Q: The target is a bacterial Cys-tRNA(Pro)/Cys-tRNA(Cys) deacylase: MKTNAARILDSLGIPYELRTYEVDPSDLTAGTVARKIGLPPEQVWKTLVARGDRHGVCFAVVPGSAQLDLKAMARLTGDRKVDTVPLKEVQPLTGYVRGGVTALGAKKAYPVYADETIELFEVVSISAGVRGTQILVAPGDYLRATRAKVGAIASPGGDAD

The starting design is a 76-residue minibinder: MEEKRRRLEKTLKILRRYLRRQEGVDWREVYEAVRSGEDPEETVRRLLRAIRDPHARRRAEFLVRKAYEAHAALRR

Computed backbone of the complex, before any changes:
Amino acid sequence: MKTNAARILDSLGIPYELRTYEVDPSDLTAGTVARKIGLPPEQVWKTLVARGDRHGVCFAVVPGSAQLDLKAMARLTGDRKVDTVPLKEVQPLTGYVRGGVTALGAKKAYPVYADETIELFEVVSISAGVRGTQILVAPGDYLRATRAKVGAIASPGGDAD
Amino acid sequence: MEEKRRRLEKTLKILRRYLRRQEGVDWREVYEAVRSGEDPEETVRRLLRAIRDPHARRRAEFLVRKAYEAHAALRR
């Protein structure tokens, strides 16, 4: 089943692969997604919705295991301060639900920022815009499709030492 | 071939930038180790040991391993 995000890639002539997995509503983590679709965890990326105090809502695309470095994000966007939006605002702002957020085909064309390490992979996985479906795509094609600006916005691993 | 070289160049640039922020790490020694084909595990153990923060060290190790992969891919 093609999603709106996949149709956008089709219209741009960008090759991609769809992989589906069974959704467990109690575990939407990128690590579980990586296991279920058969990819190394570092190749599964998540899209966060953020808001800057000067430039408004934007997408931050980071490794699924990483946290968003809010100070680095603000520097990249040109804001004094950036925060992630509350979960309840995600669907009204983007048209997507948690676990299915993607920069492709969102309700509005928000600016996209991606962690620069995305360029170190031949393929990455991103949400297709619905839970249970991932798009595998070359990072260069993804950055072109989203018009993303890259920067060092992913912080070193989380609290799981 | 051009894609592989470009990926190596990007990887080394990101690695250098990251390592310059790490106290006690000489990014040039790491670069030389990668270029000369030194054992990646020895490079990580020897040259990254000064990174005390476990999260920062894991990131540095990731970048070092990506540099080795990119270098090896270019030589094939």
């Amino acid at each position: 089943m093609k999603t709106n995000a996949a149709r956008i890639l089709d219209s741009l002539g960008i090759p991609y692969e769809l992989r589906t997995y069974e959704v467990d509503p109690s575990d939407l983590t990128a690590g579980t997604v990586a296991r279920k679709i058969g990819l190394p965890p570092e190749q599964v990326w998540k899209t966060l919705v953020a808001r800057g105090d000067r430039h408004g809502v934007c997408f931050a695309v980071v490794p699924g295991s990483a946290q968003l470095d809010l100070k680095a994000m603000a520097r990249l966007t040109g804001d004094r301060k950036v925060d992630t939006v509350p979960l309840k605002e995600v669907q009204p702002l983007t048209g997507y639900v948690r676990g299915g957020v993607t920069a492709l085909g969102a309700k509005k064309a928000y600016p996209v920022y991606a962690d620069e390490t995305i360029e170190l992979f031949e393929v990455v996985s991103i949400s297709a815009g619905v839970r249970g479906t991932q798009i595998l795509v070359a990072p260069g094609d993804y950055l072109r499709a989203t018009r993303a600006k890259v920067g060092a916005i992913a912080s070193p691993g989380g609290d799981a030492d | 071939m051009e894609e592989k070289r470009r990926r190596l160049e990007k990887t080394l640039k990101i690695l250098r930038r990251y390592l310059r922020r790490q106290e006690g790490v000489d990014w040039r020694e790491v670069y030389e180790a990668v270029r000369s084909g030194e054992d990646p595990e020895e490079t990580v153990r020897r040259l990254l040991r000064a990174i005390r923060d476990p999260h920062a060290r894991r990131r540095a190790e990731f970048l070092v391993r990506k540099a080795y992969e990119a270098h090896a891919a270019l030589r094939r």

Where do they meet?

A: The site centres on a helical stretch of the target, where acidic Asp115, Glu116 and Glu119 lie beside Thr117 and hydrophobic Leu120 and Phe121. It extends to target Pro41, Glu42 and the C-terminal loop around Pro156. The binder meets it with helices 1 and 4. The structures are computed, and so is every effect on binding, which reflects a prediction model's judgement of the interface and no measurement.

Q: How does the binder mutant Arg7Tyr/Thr11Val/Ile14Arg do?

A: It ranks far worse than the start. On the original helix 1, Arg7 forms a salt bridge with target Glu122, Thr11 rests on target Leu120, and Ile14 lies against target Glu116, Thr117 and Leu120. The mutant cannot be placed reliably. Losing a charge pair or putting arginine in a packing position could each be responsible.

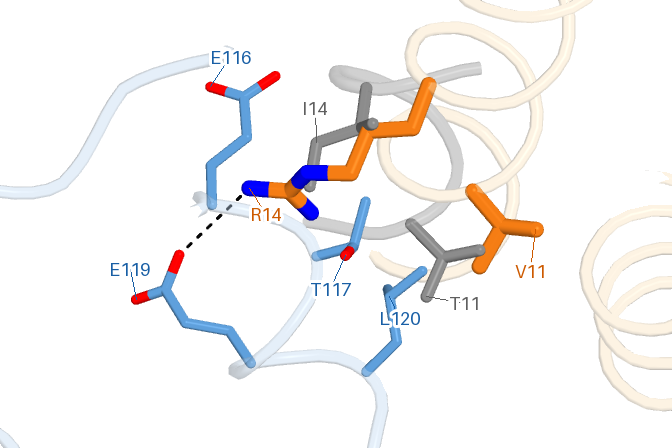
Binder Ile14Arg and Thr11Val, with old side chains gray and new ones orange, beside target Glu116, Thr117, Glu119 and Leu120 in blue. The close-ups each come from a single predicted structure, whose polar contacts are dashed; the description keeps to bonds found in a majority of the models.

Q: What about Arg7Pro/Arg17Lys?

A: Predicted affinity decreases, so the start remains the running best. Binder Arg7 and Arg17 pair with target Glu122 and Glu116 respectively, and the mutant has no trustworthy pose. Lysine keeps its position's charge, whereas proline removes one and tends to break helices, making it the likelier, though unproven, cause.

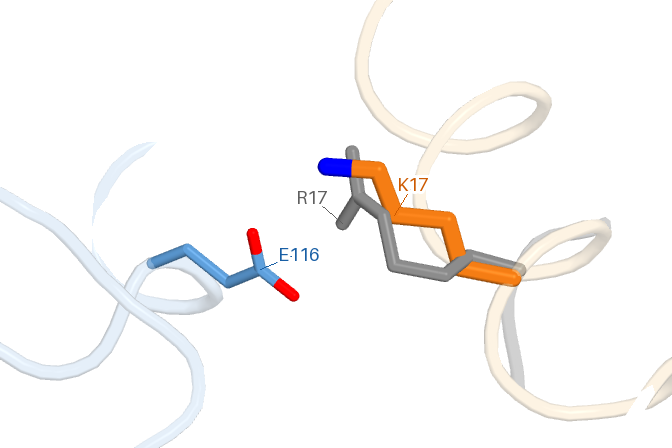
Binder Arg17Lys near target Glu116, with the mutant laid onto the earlier pose.

Q: And Tyr18Phe/Arg59Leu?

A: This ranks better and becomes the running best. Binder Tyr18 has no steady contact, but Phe18 lies against target Pro156. On helix 4, Arg59 gives up a salt bridge to target Asp115 and a hydrogen bond to target Thr117, while Leu59 meets target Phe121. The binder shifts, and its Arg21 gains a hydrogen bond to the backbone of target Ala154. Nonpolar packing may outweigh the lost polar bonds, though neither replacement can be credited alone.

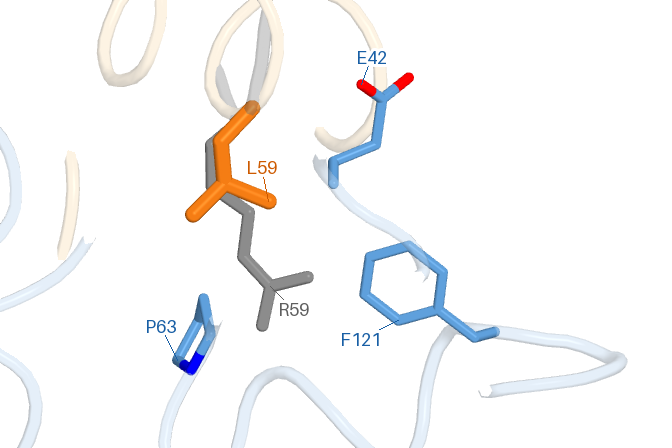
Binder Arg59Leu with target Glu42, Pro63 and Phe121, the old binder laid onto the new pose.

Q: What does Thr11Trp do?

A: It ranks worse. Like threonine, the tryptophan touches target Leu120, and it adds a hydrogen bond to that residue's backbone. However, the pose moves, separating binder Ile14 from target Thr117 and binder Phe18 from target Pro156, and breaking binder Arg21's bond to target Ala154. The bulky ring seems to gain locally at the expense of the wider fit.

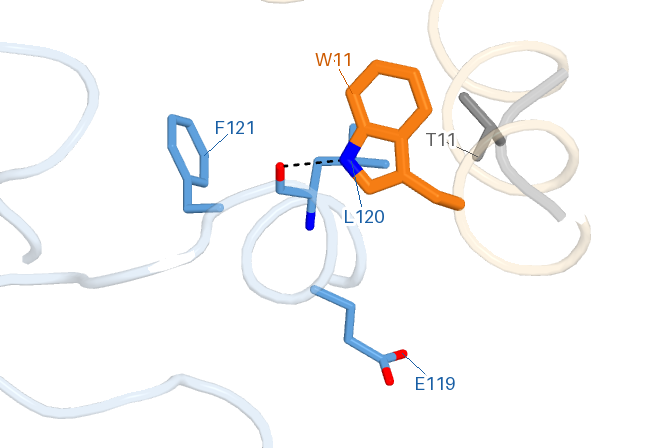
Binder Thr11Trp beside target Glu119, Leu120 and Phe121.

Q: How does Arg21Val/Leu63Arg fare?

A: Predicted affinity decreases sharply, and no dependable pose emerges. Valine in the binder's loop cannot make Arg21's side-chain hydrogen bond to target Ala154. On helix 4, Leu63 sits against target Thr117 and Leu120, where arginine would bring a charge onto a largely nonpolar surface. Either change could account for the drop.

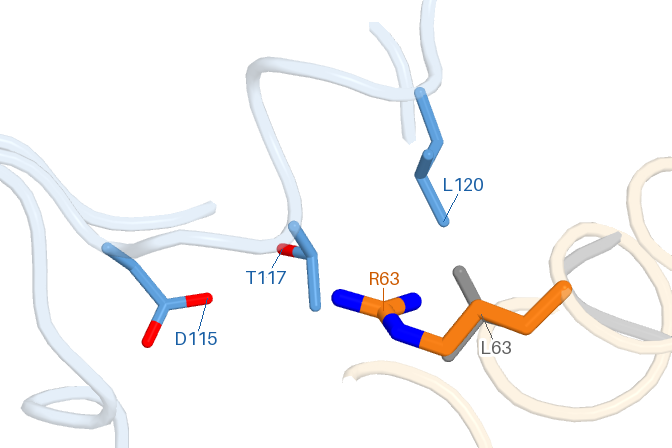
Binder Leu63Arg near target Asp115, Thr117 and Leu120, with the mutant laid onto the earlier pose.

Q: What happens with Thr11Tyr/Ile14Gly?

A: The mutant ranks far worse, and its placement is uncertain. Both original residues touch target Leu120. Glycine removes the side chain that also covers target Glu116 and Thr117, and it favors helices poorly. Tyrosine may additionally be too bulky at binder position 11, as tryptophan appears to be.

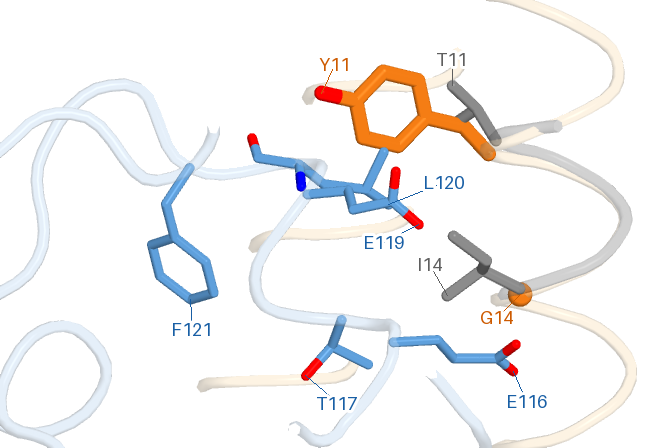
Binder Ile14Gly and Thr11Tyr laid onto the earlier pose, near target Glu116, Thr117 and Leu120.

Q: And Phe62Leu?

A: Predicted affinity decreases greatly. Phe62, on binder helix 4, nestles against target Leu120 and Phe121, and with leucine the model finds no convincing arrangement. Since leucine is hydrophobic too, the ring's size and flat shape probably matter.

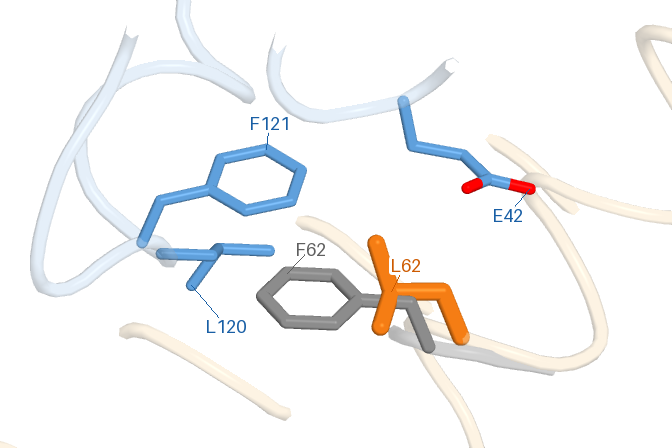
Binder Phe62Leu with target Glu42, Leu120 and Phe121.

Q: What about Arg17Tyr/Phe62Trp?

A: It also ranks far worse, without a reliable pose. Tyrosine cannot reproduce binder Arg17's salt bridge to target Glu116, and tryptophan may be too large for Phe62's place against target Leu120 and Phe121. The two effects cannot be separated here.

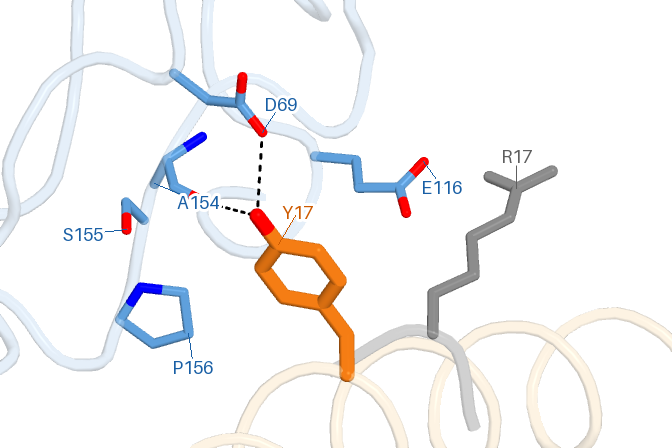
Binder Arg17Tyr with target Asp69, Glu116, Ala154 and Pro156.

Q: How does Asp53Ile/Arg58Met compare?

A: It ranks worse than the running best. In the binder's loop, Asp53 touches target Gly157, and Ile53 reaches target Gly158 as well. On helix 4, Arg58 only grazes target Pro41 and Glu42, whereas Met58 settles on the proline. Binder Lys66 loses target Leu120. That loss, or removing a positive charge near the glutamate, might offset the added packing.

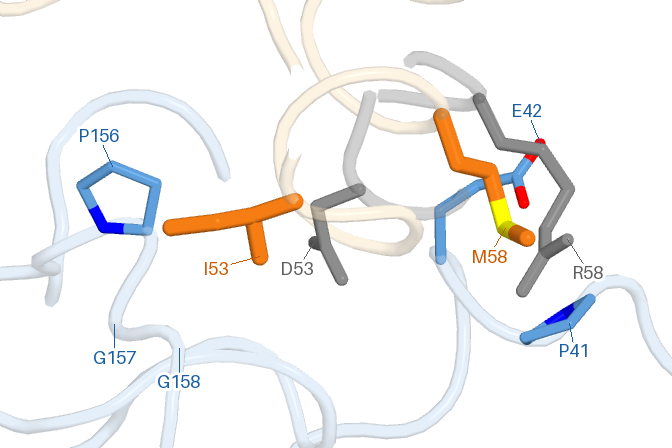
Binder Asp53Ile and Arg58Met with target Pro41, Glu42, Gly157 and Gly158.

Q: What does Ala56Glu change?

A: Predicted affinity stays about the same, and the replacement is not kept. Ala56, on binder helix 4, brushes target Pro156 and Gly157. Glutamate lies more fully against that proline, but binder Phe18 loses it, and binder Asp53 loses the glycine. The gain and losses may cancel.

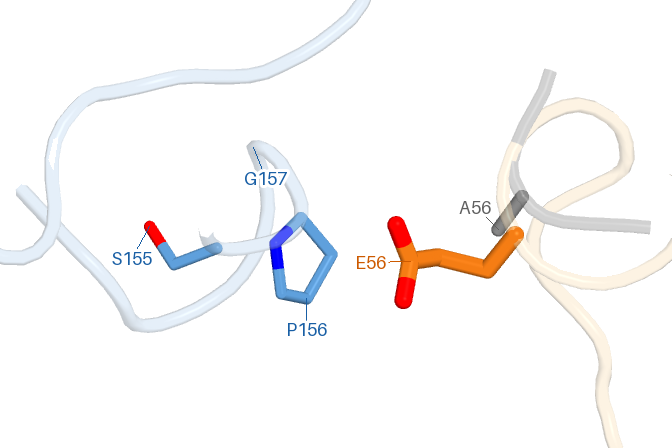
Binder Ala56Glu beside target Ser155, Pro156 and Gly157.

Q: And Asp53Pro?

A: Predicted affinity increases, giving a new running best. Proline touches target Gly157 just as aspartate does, while binder Phe18 and Lys66 lose target Pro156 and Leu120 respectively, so the contacts do not explain the gain. Proline may stiffen the binder's loop ahead of helix 4 in a suitable shape.

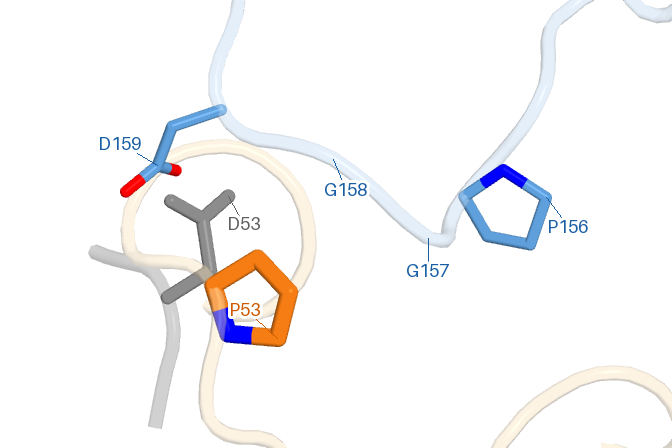
Binder Asp53Pro beside target Pro156 through Asp159.

Q: How does Ile14Tyr do?

A: It ranks far worse. Binder Ile14 fits against target Glu116, Thr117 and Leu120, whereas the tyrosine mutant cannot be positioned with confidence. Together with the arginine and glycine mutants, this suggests room for a compact hydrophobic side chain and little else.

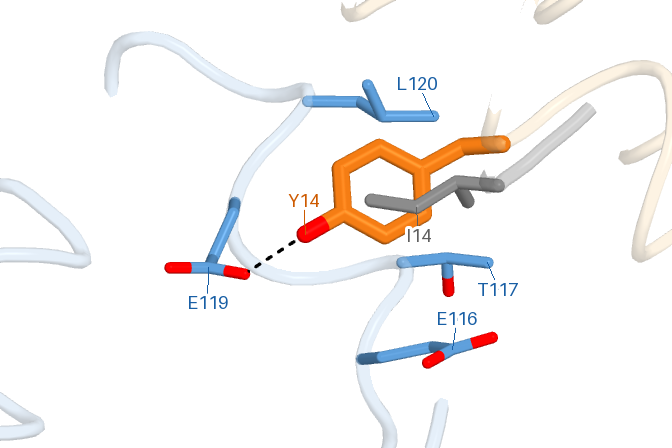
Binder Ile14Tyr with target Glu116, Thr117, Glu119 and Leu120.

Q: What about Arg17Asn/His55Ala?

A: The pair ranks better and is carried forward. At binder position 17, the salt bridge to target Glu116 becomes a hydrogen bond. His55, on helix 4, touches target Ser65, Ala66, Gly158 and Asp159, with hydrogen bonds to the target backbone, while Ala55 merely skims target Ser65. Binder Lys66 regains target Leu120 as binder Leu63 loses it. These contacts do not readily explain the improvement; perhaps the target's loops accommodate alanine more easily.

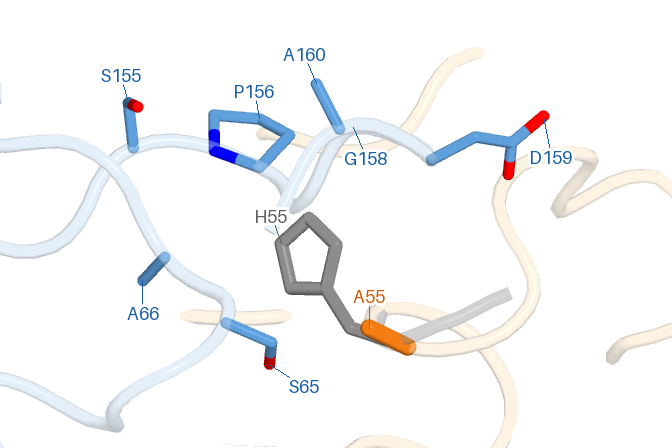
Binder His55Ala with target Ser65, Ala66, Gly158 and Asp159.

Q: What comes of Glu2Arg/Thr11Ile/Pro53Asp?

A: A large decrease in predicted affinity. Binder position 2 has no steady contact either way, and position 11 stays on target Leu120. Binder Pro53 lies against target Gly157 and Gly158, which aspartate does not hold. A new salt bridge from binder Arg58 to target Glu42 fails to compensate. Undoing the proline is a plausible cause, given its earlier benefit, but it is not isolated here.

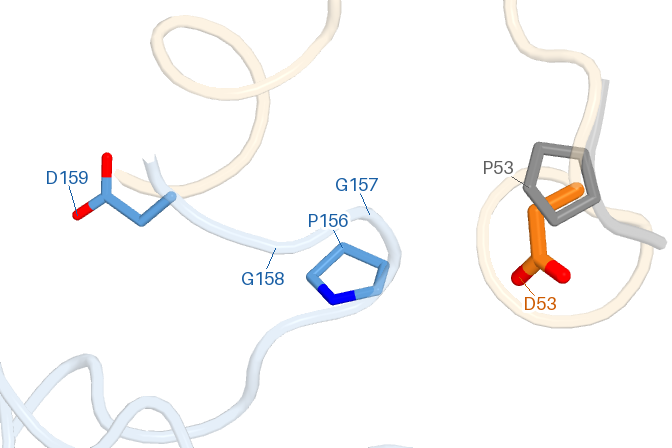
Binder Pro53Asp beside target Pro156 through Asp159.

Q: And Thr11Ile/Leu59Tyr?

A: This mutant ranks far worse and has no credible pose. In the running best, Thr11 touches target Leu120, and Leu59 lightly contacts target Pro63, Thr117 and Phe121. Light contact need not mean spare room, and tyrosine may crowd that space, though isoleucine could contribute too.

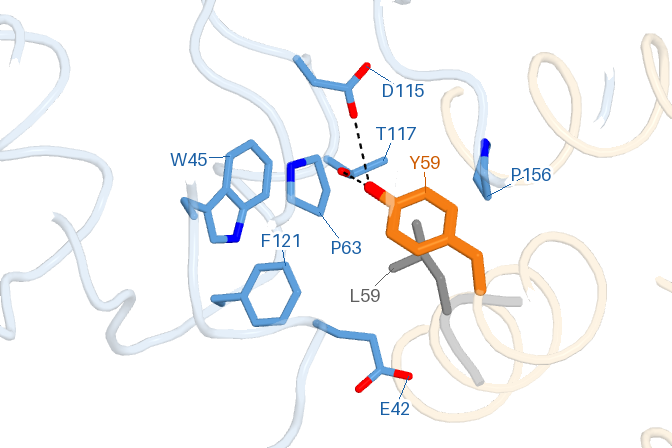
Binder Leu59Tyr among target Glu42, Trp45, Pro63, Thr117 and Phe121.

Q: How does Thr11Ile/Asn17Arg/Gln22Ala fare?

A: Predicted affinity increases, and this becomes the running best. Binder Ile11 keeps the contact with target Leu120, and loop residue Ala22 drops glutamine's faint touch on target Pro156. Where Asn17 hydrogen-bonds to target Glu116, Arg17 now forms salt bridges with target Asp115 and Glu116, lies against target Ala152 and bonds to the backbone of target Ala154. The pose shifts, with binder Arg21 releasing that backbone and binder Phe18 meeting the same alanine.

Arginine's reach may help, but an earlier mutant improves while removing it, so its value seems to depend on context. Ile11 is evidently tolerated here, despite appearing in two much poorer mutants.

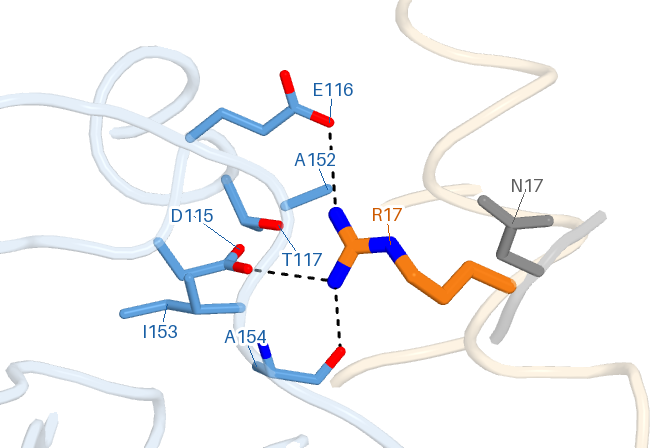
Binder Asn17Arg with target Asp115, Glu116, Ala152 and Ala154, the old binder laid onto the new pose.

Q: What about Arg7Gln/Phe62Arg?

A: It ranks far worse. Binder Arg7 only grazes target Leu120, and glutamine makes no steady contact. Arg62 retains Phe62's contacts with target Glu42 and Phe121 but loses target Leu120. The binder shifts, and its Arg17 lets go of target Asp115, Ala152 and Ala154. Losing the phenyl ring is the likelier cause, in line with Phe62Leu.

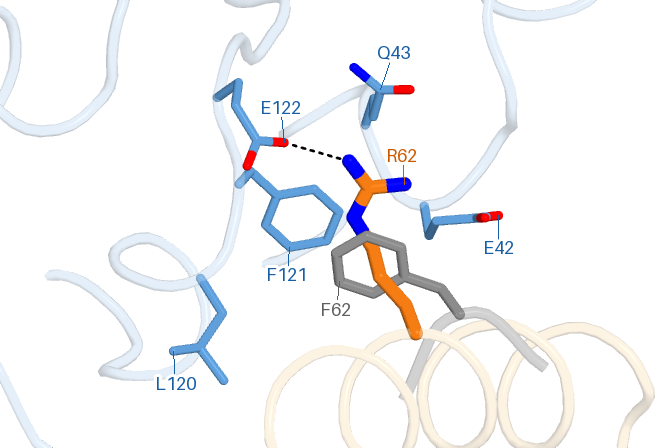
Binder Phe62Arg with target Glu42, Leu120 and Phe121.

Q: Which design is best overall?

A: The one carrying Thr11Ile/Tyr18Phe/Gln22Ala/Asp53Pro/His55Ala/Arg59Leu, with position 17 back at arginine. It ranks far better than the start, and its interface is predicted with confidence. Its sequence is: MEEKRRRLEKILKILRRFLRRAEGVDWREVYEAVRSGEDPEETVRRLLRAIRPPAARRLAEFLVRKAYEAHAALRR

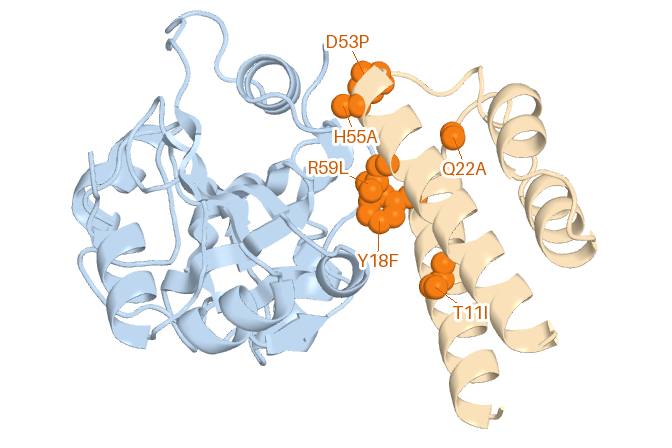
The whole final complex, with the target pale blue, the binder pale orange and side chains that differ from the start as orange spheres.

Q: What does this target want from a binder?

A: The predictions favor closely fitted hydrophobic side chains bordered by positive charges. On binder helix 1, that means Ile11 on target Leu120, Ile14 against target Glu116 and Thr117, and Phe18 on target Ala154 and Pro156. Beside them, binder Lys10 pairs with target Glu119, and binder Arg17 with target Asp115 and Glu116.

On helix 4, they favor Phe62 across target Glu42, Leu120 and Phe121, Leu59 against target Glu42 and Pro63, and Arg58 on target Pro41, with Pro53 in the preceding binder loop. Single replacements give the clearest support for binder Ile14, Phe62 and Pro53.

The predictions disfavor large rings at binder positions 11 and 14, and every mutant that replaces Phe62. Less certainly, because other replacements accompany them, they also disfavor proline at binder position 7, tyrosine at 59 and arginine at 63.